Mutating a nanobody against a NUDIX domain protein

The target is a NUDIX domain-containing protein from Bdellovibrionales.

Target sequence: MKSKDKYRRGVCGIFLAQDGLVLLGERQGQAGQWQFPQGGMEDGETIVEALHREMDEEVGIRKITILRQTEEWIAYNFPEGLFKKTHFIGQQHIYFVLDGSKIVAESIKERDEFARFAWFTPQQAYDRIVHWKKAAYLEALGLLGFPIKA

Starting nanobody sequence: QVQLVETGGGLVQAGGSLRLSCAASGRTISDLSMAWFRQAPGTEREFVALIFLDGFTRYADSVKGRFVISRDNDKNMAYLQMNSLKSEDTAIYYCGAADVESLRGIINRGDNYYWGQGTQVTVSS

All structures and binding outcomes described here come from computation, and none has been measured.

Round 1 makes Leu103→Ser/Ile106→Leu in the nanobody's CDR3 (numbering is sequential along each chain), and the pair comes out ahead of the starting design in the prediction. Leu103 only grazes target Thr46, Val48 and Gln69, and the smaller serine still brushes the first two. Leu106 keeps the isoleucine's hydrophobic packing against target Trp73 and Ile94 but drops its contact with Glu71. No new contact explains the gain, and neither mutation can be credited alone. Both are carried forward in the running best.

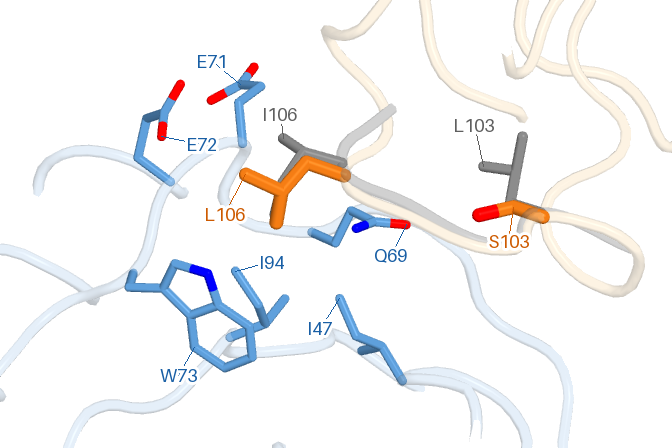
Ile106→Leu and Leu103→Ser with target Glu71, Trp73 and Ile94, showing old side chains in gray, new ones in orange and target residues in blue. Here and below, any dashes link polar atoms that lie close in one sampled model; the text follows the consensus of the predictions, so the two can differ.

Round 2 tries Leu106→Arg/Ile107→Tyr, which is predicted to weaken binding greatly. In the running best, these CDR3 residues lie against the target, Leu106 on Trp73 and Ile94, and Ile107 on Gln69 and Glu71. The variant has no reliable modelled pose. A charge on a hydrophobic patch and a bulky ring next door are both plausible causes.

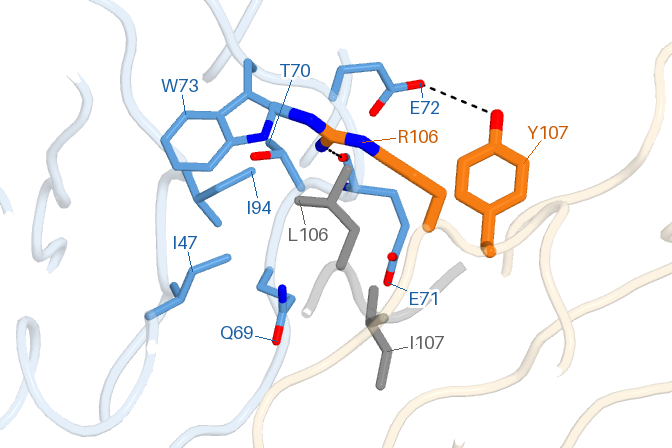
Leu106→Arg and Ile107→Tyr with target Gln69, Glu71, Trp73 and Ile94.

In round 3, the CDR2 mutation Phe52→Gln comes out far behind in the prediction. The phenylalanine rests against target Arg68 and Gln69. Glutamine still meets Arg68 and makes a hydrogen bond to the Gln69 backbone, while binder Leu50 gains contact with target Glu71. These additions apparently cannot replace the broad, flat packing surface of an aromatic ring.

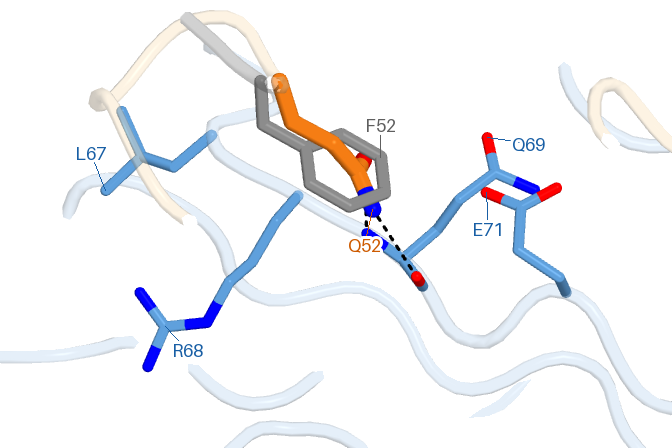
Phe52→Gln beside target Arg68, Gln69 and Glu71.

Round 4 pairs Leu53→Phe/Arg104→Tyr, and predicted binding weakens sharply. Leu53 in CDR2 skims target Ile66 and Leu67, and Arg104 in CDR3 leans on target Thr46. The rigid rings may be hard to accommodate, but the variant cannot be placed with confidence, so the cause stays open.

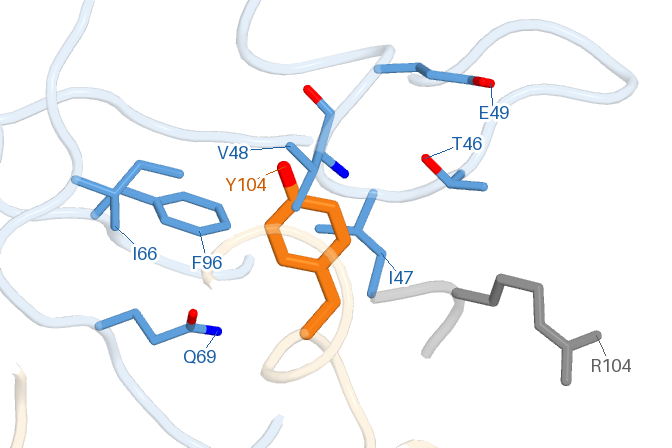
Arg104→Tyr, laid onto the earlier design's pose, near target Thr46, Val48 and Glu49.

With Asp54→Gln/Ser103→Val, round 5 lands far behind the running best in the prediction. Asp54 in CDR2 contacts target Leu67 and Arg68 and forms a salt bridge with the arginine, while Ser103 lightly touches target Thr46 and Val48. No dependable pose emerges. Neutral glutamine cannot keep the charge pair, which is a likely cost, though the valine may contribute.

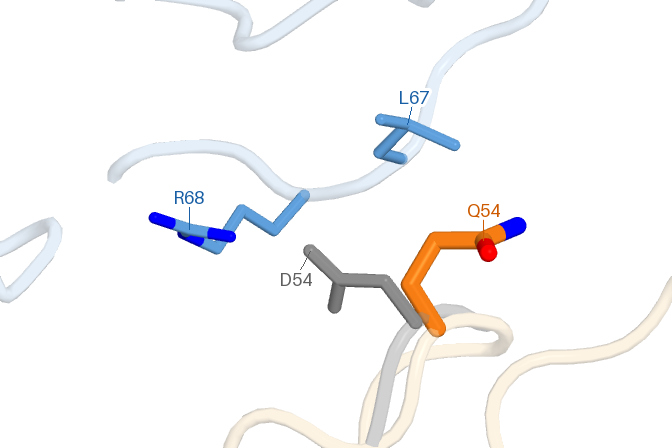
Asp54→Gln, overlaid on the earlier pose, with target Leu67 and Arg68.

Round 6 introduces Leu50→Val/Glu101→Asp and is predicted to weaken binding substantially. Leu50 in CDR2 only just reaches target Glu71, and Glu101 in CDR3 hydrogen-bonds to target His52. Aspartate keeps the charge but is one carbon shorter, so it may fall short of the histidine. With the variant's placement uncertain and two side chains shortened at once, that remains a guess.

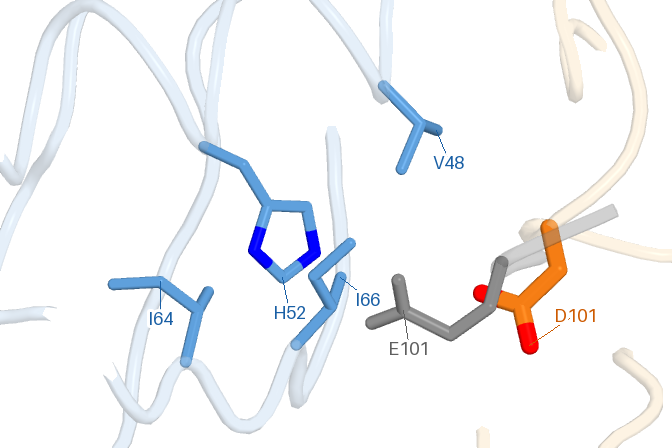
Glu101→Asp with target Val48, His52 and Ile66.

Round 7, Arg58→Phe/Asn108→Ala, comes out behind in the prediction. Arg58 in CDR2 forms a salt bridge with target Glu71, whereas phenylalanine can only lie against it. In CDR3, Ala108 gives up the asparagine's hydrogen bond to target Glu72 and bonds to Glu71 through its own backbone. Binder Leu50, Phe52 and Leu106 also gain contact with Glu71, but Leu106 leaves target Trp73 and binder Ile107 leaves target Gln69. The extra packing around the glutamate seems not to repay these losses.

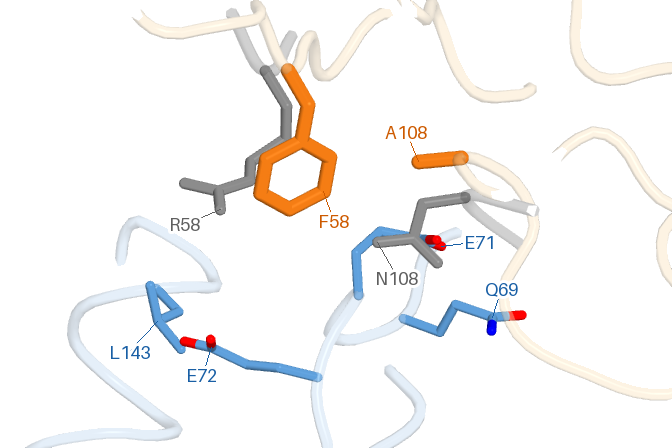
Arg58→Phe and Asn108→Ala with target Glu71, Glu72 and Leu143.

In round 8, Leu53→Ser/Arg104→Ser is predicted to weaken binding. Local contacts change little: Ser53 still skims target Ile66 and Leu67, and Ser104 still meets target Thr46. Elsewhere, binder Arg58 gains a salt bridge with target Glu72, and binder Leu106 loses target Trp73. That loss may matter, but the contacts give no clear explanation.

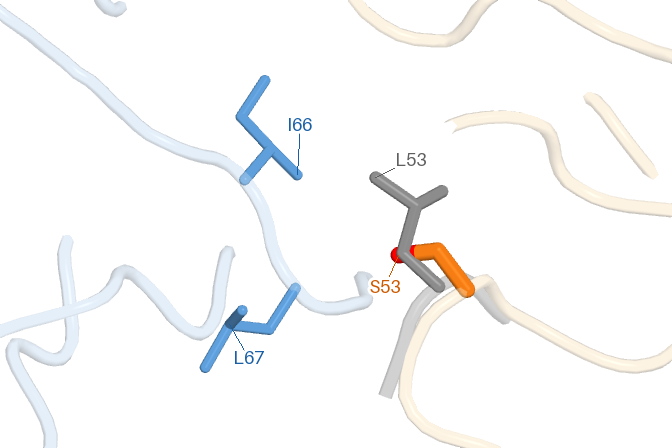
Leu53→Ser next to target Ile66 and Leu67.

Round 9 changes CDR2 with Phe56→Arg/Arg58→Lys, and the prediction puts it far behind. Phe56 normally nestles against target Arg68, Leu144 and Gly145, while Arg58 pairs with target Glu71. The variant finds no convincing pose. An arginine at 56 could repel target Arg68, and lysine, although positive, may not reproduce arginine's reach and geometry at 58.

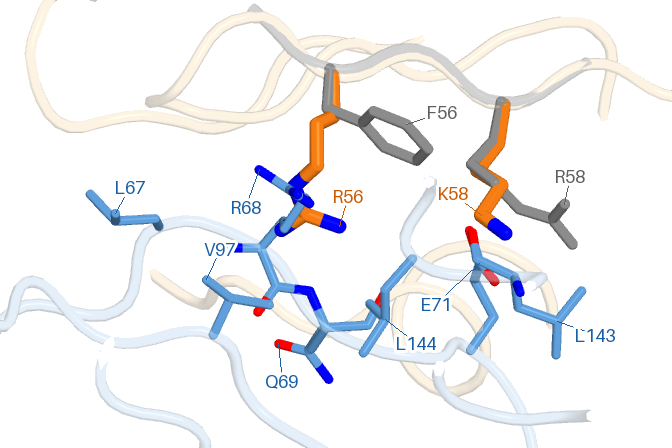
Phe56→Arg and Arg58→Lys, laid onto the earlier pose, with target Arg68, Glu71, Leu143 and Leu144.

Round 10 tests Arg58→Leu/Asn108→Ala, for a large predicted weakening of binding. The original side chains provide a salt bridge to target Glu71 and a hydrogen bond to target Glu72. Neither nonpolar side chain can do the same, which may be why the complex is no longer modelled with confidence.

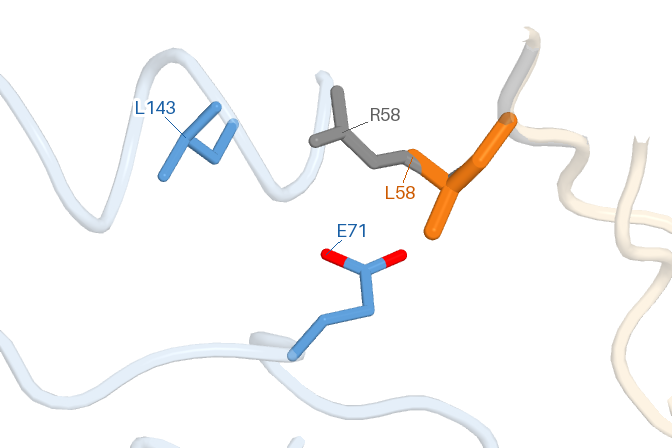
Arg58→Leu, overlaid on the earlier pose, with target Glu71 and Leu143.

Round 11 makes Asn108→Ala alone and comes out about level in the prediction. Alanine again trades the hydrogen bond to target Glu72 for a backbone bond to target Glu71. Binder Arg58 moves its salt bridge from Glu71 to Glu72, binder Leu106 shifts from target Trp73 to Glu71, and the backbone of binder Ile107 also bonds to Glu71. The running best keeps Asn108, but this neutral result suggests that replacing Arg58 drove the losses in rounds 7 and 10. It also shows that losing the Trp73 contact need not be costly.

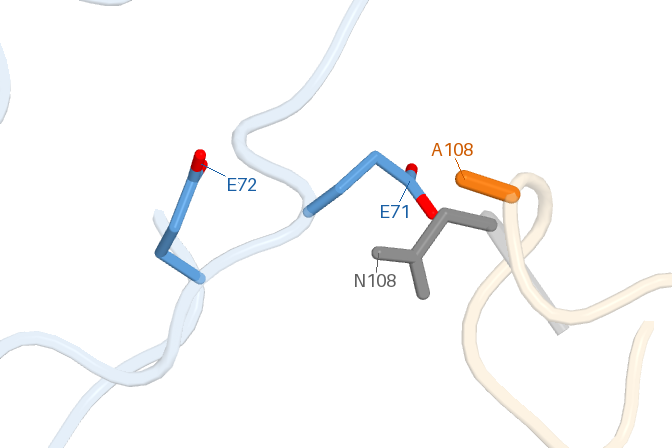
Asn108→Ala beside target Glu71 and Glu72.

In round 12, Phe52→Val/Ser103→Lys falls far behind in the prediction. Valine removes the ring that covers target Arg68 and Gln69, and lysine puts a long, charged chain where serine brushes target Thr46 and Val48. There is no trustworthy pose to inspect. Round 3 makes the missing ring a suspect, without clearing the lysine.

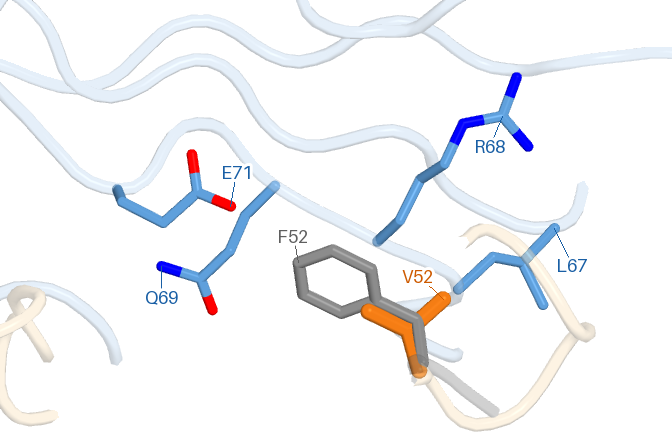
Phe52→Val, laid onto the earlier pose, with target Arg68 and Gln69.

Round 13 brings Arg58→Asn/Ile107→Gln, which is predicted to weaken binding severely. Short, neutral asparagine cannot form the salt bridge to target Glu71, and glutamine makes polar a side chain that packed along target Gln69 and Glu71. Either change could hurt, and the new pose is too uncertain to interpret.

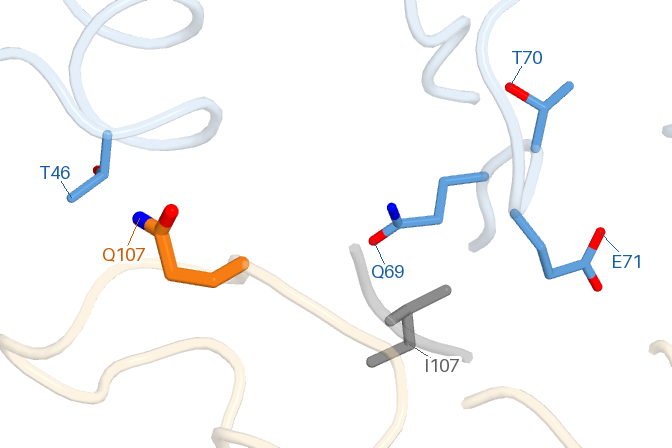
Ile107→Gln, overlaid on the earlier pose, with target Gln69, Thr70 and Glu71.

Round 14 tries Phe52→Ile by itself, and the prediction places it far behind. The packing on target Arg68 and Gln69 gives way to a complex with no well-defined arrangement. Since both hydrophobic isoleucine and polar glutamine lose as single mutations, the position appears to need the ring's size and shape.

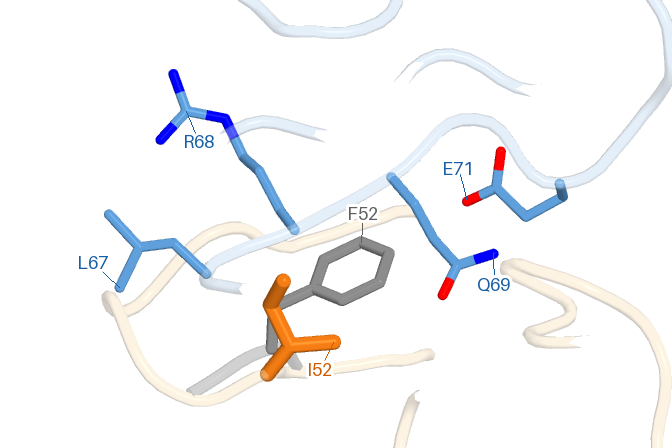
Phe52→Ile, laid onto the earlier pose, with target Leu67, Arg68 and Gln69.

Round 15 combines Leu53→Gln/Ala98→Val and is predicted to strengthen binding. Where leucine only skimmed target Ile66 and Leu67, Gln53 hydrogen-bonds to the Ile66 backbone. Even a hydrophobic residue offers polar main-chain atoms that an amide can use. Position 98 in CDR3 has no lasting target contact before or after, and binder Arg109 gains a salt bridge with target Glu72. The new hydrogen bond is an appealing explanation, but valine could also help by shaping the loop. Both mutations join the running best.

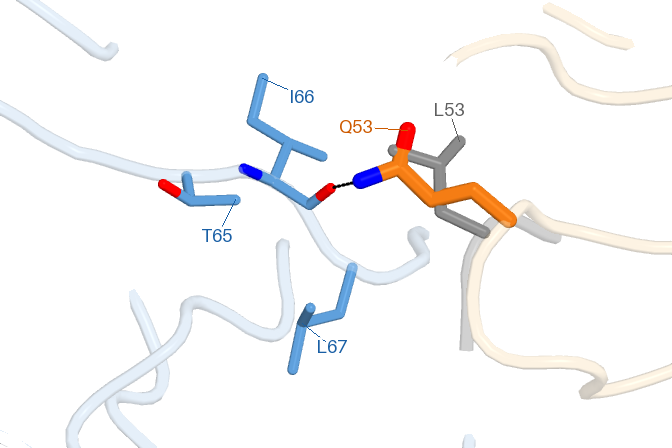
Leu53→Gln with target Thr65, Ile66 and Leu67.

In round 16, Ser103→Ala comes out far ahead in the prediction. Serine brushed target Thr46 and Val48, and alanine grazes only Thr46. Elsewhere, binder Arg58 gains a hydrogen bond to the backbone of target Gln69, and binder Arg109 loses its salt bridge. The local contacts do not explain so large a gain. Removing the hydroxyl may avoid partly burying an unpaired polar group, or may let CDR3 settle better. Ala103 is carried forward.

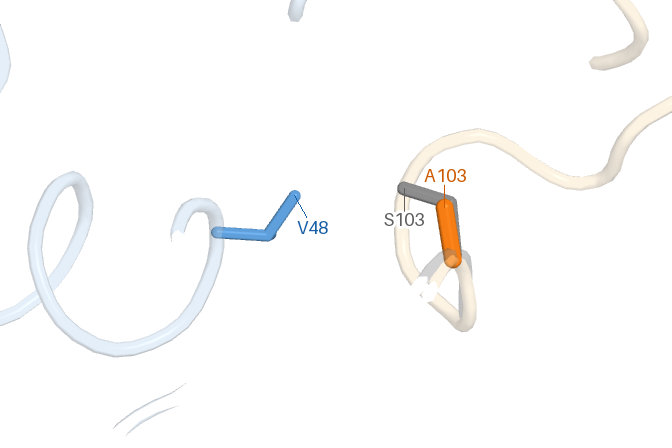
Ser103→Ala near target Val48.

Round 17 makes Leu106→Val, and predicted binding weakens greatly. Leucine reaches target Trp73 and Ile94, whereas the shorter valine holds no consistent contact with the target. The hydrogen bonds from binder Gln53 and Arg58 to the target backbone at Ile66 and Gln69 also disappear. This suggests that the CDR3 contact helps seat CDR2 as well.

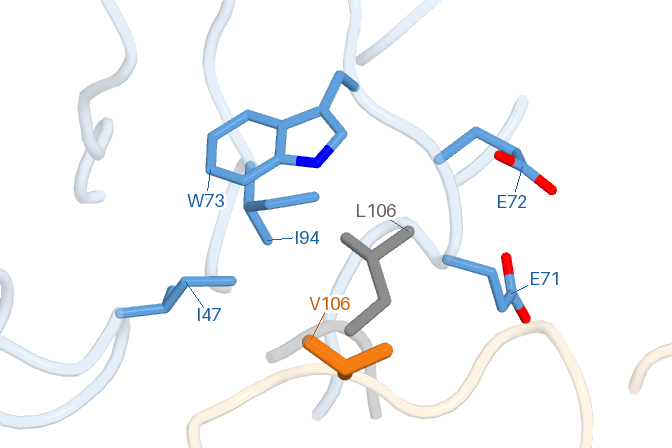
Leu106→Val with target Ile47, Trp73 and Ile94.

Round 18, Arg58→Gln/Ala103→Thr, comes out far behind in the prediction. In the running best, Arg58 pairs with target Glu71 and hydrogen-bonds to the backbones of target Gln69 and Leu143. Glutamine keeps only the packing against Glu71, while Thr103 lightly touches target Thr46 and Val48. Binder residues 106 to 108 make new contacts with Glu71, but Leu106 loses target Trp73 and Ile107 loses target Gln69. The missing arginine interactions are the likelier cause, although the threonine may add to the loss.

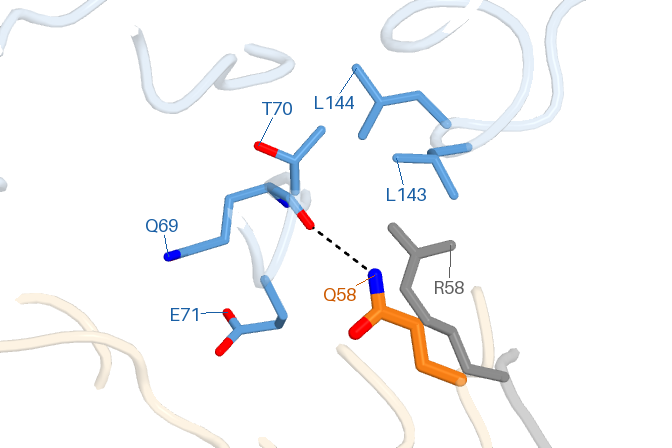
Arg58→Gln with target Gln69, Glu71 and Leu143.

The best design overall is the one from round 16. It carries Leu53→Gln/Ala98→Val/Leu103→Ala/Ile106→Leu, has a confidently modelled interface, and comes out far ahead of the starting nanobody in the prediction.

Final sequence: QVQLVETGGGLVQAGGSLRLSCAASGRTISDLSMAWFRQAPGTEREFVALIFQDGFTRYADSVKGRFVISRDNDKNMAYLQMNSLKSEDTAIYYCGAVDVESARGLINRGDNYYWGQGTQVTVSS

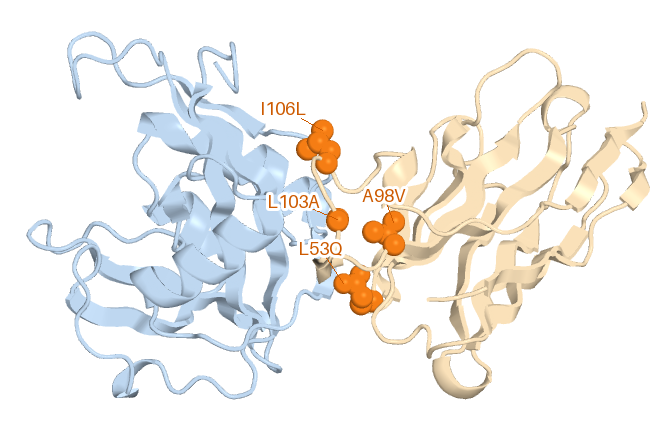
The whole final complex, with the target in pale blue, the binder in pale orange and the side chains that differ from the start as orange spheres.

The predictions favor a binder that grips the target stretch from Ile66 to Trp73 with both CDR2 and CDR3. The clearest preferences on the binder are an aromatic ring at 52 against target Arg68 and Gln69, a hydrophobic side chain with leucine's reach at 106 for target Trp73 and Ile94, and a small, nonpolar alanine at 103. Arginine appears favored at 58, where it pairs with target Glu71 and bonds to the nearby backbone, although it was only replaced alongside other mutations. Glutamine at 53 bonds to the target backbone at Ile66 and is favored together with valine at 98.

With less direct support, the predictions favor keeping binder Asp54 opposite target Arg68, binder Phe56 against target Arg68, Leu144 and Gly145, binder Glu101 within reach of target His52, binder Arg104 on target Thr46, and binder Ile107 along target Gln69 and Glu71. Binder position 108 tolerates alanine. The changes to avoid, by these predictions, are removing the ring at 52, shortening the side chain at 106, and probably neutralizing 54 or 58 or adding bulk at 103. A new hydrogen bond does not by itself mean stronger predicted binding, especially when it comes at the cost of good packing.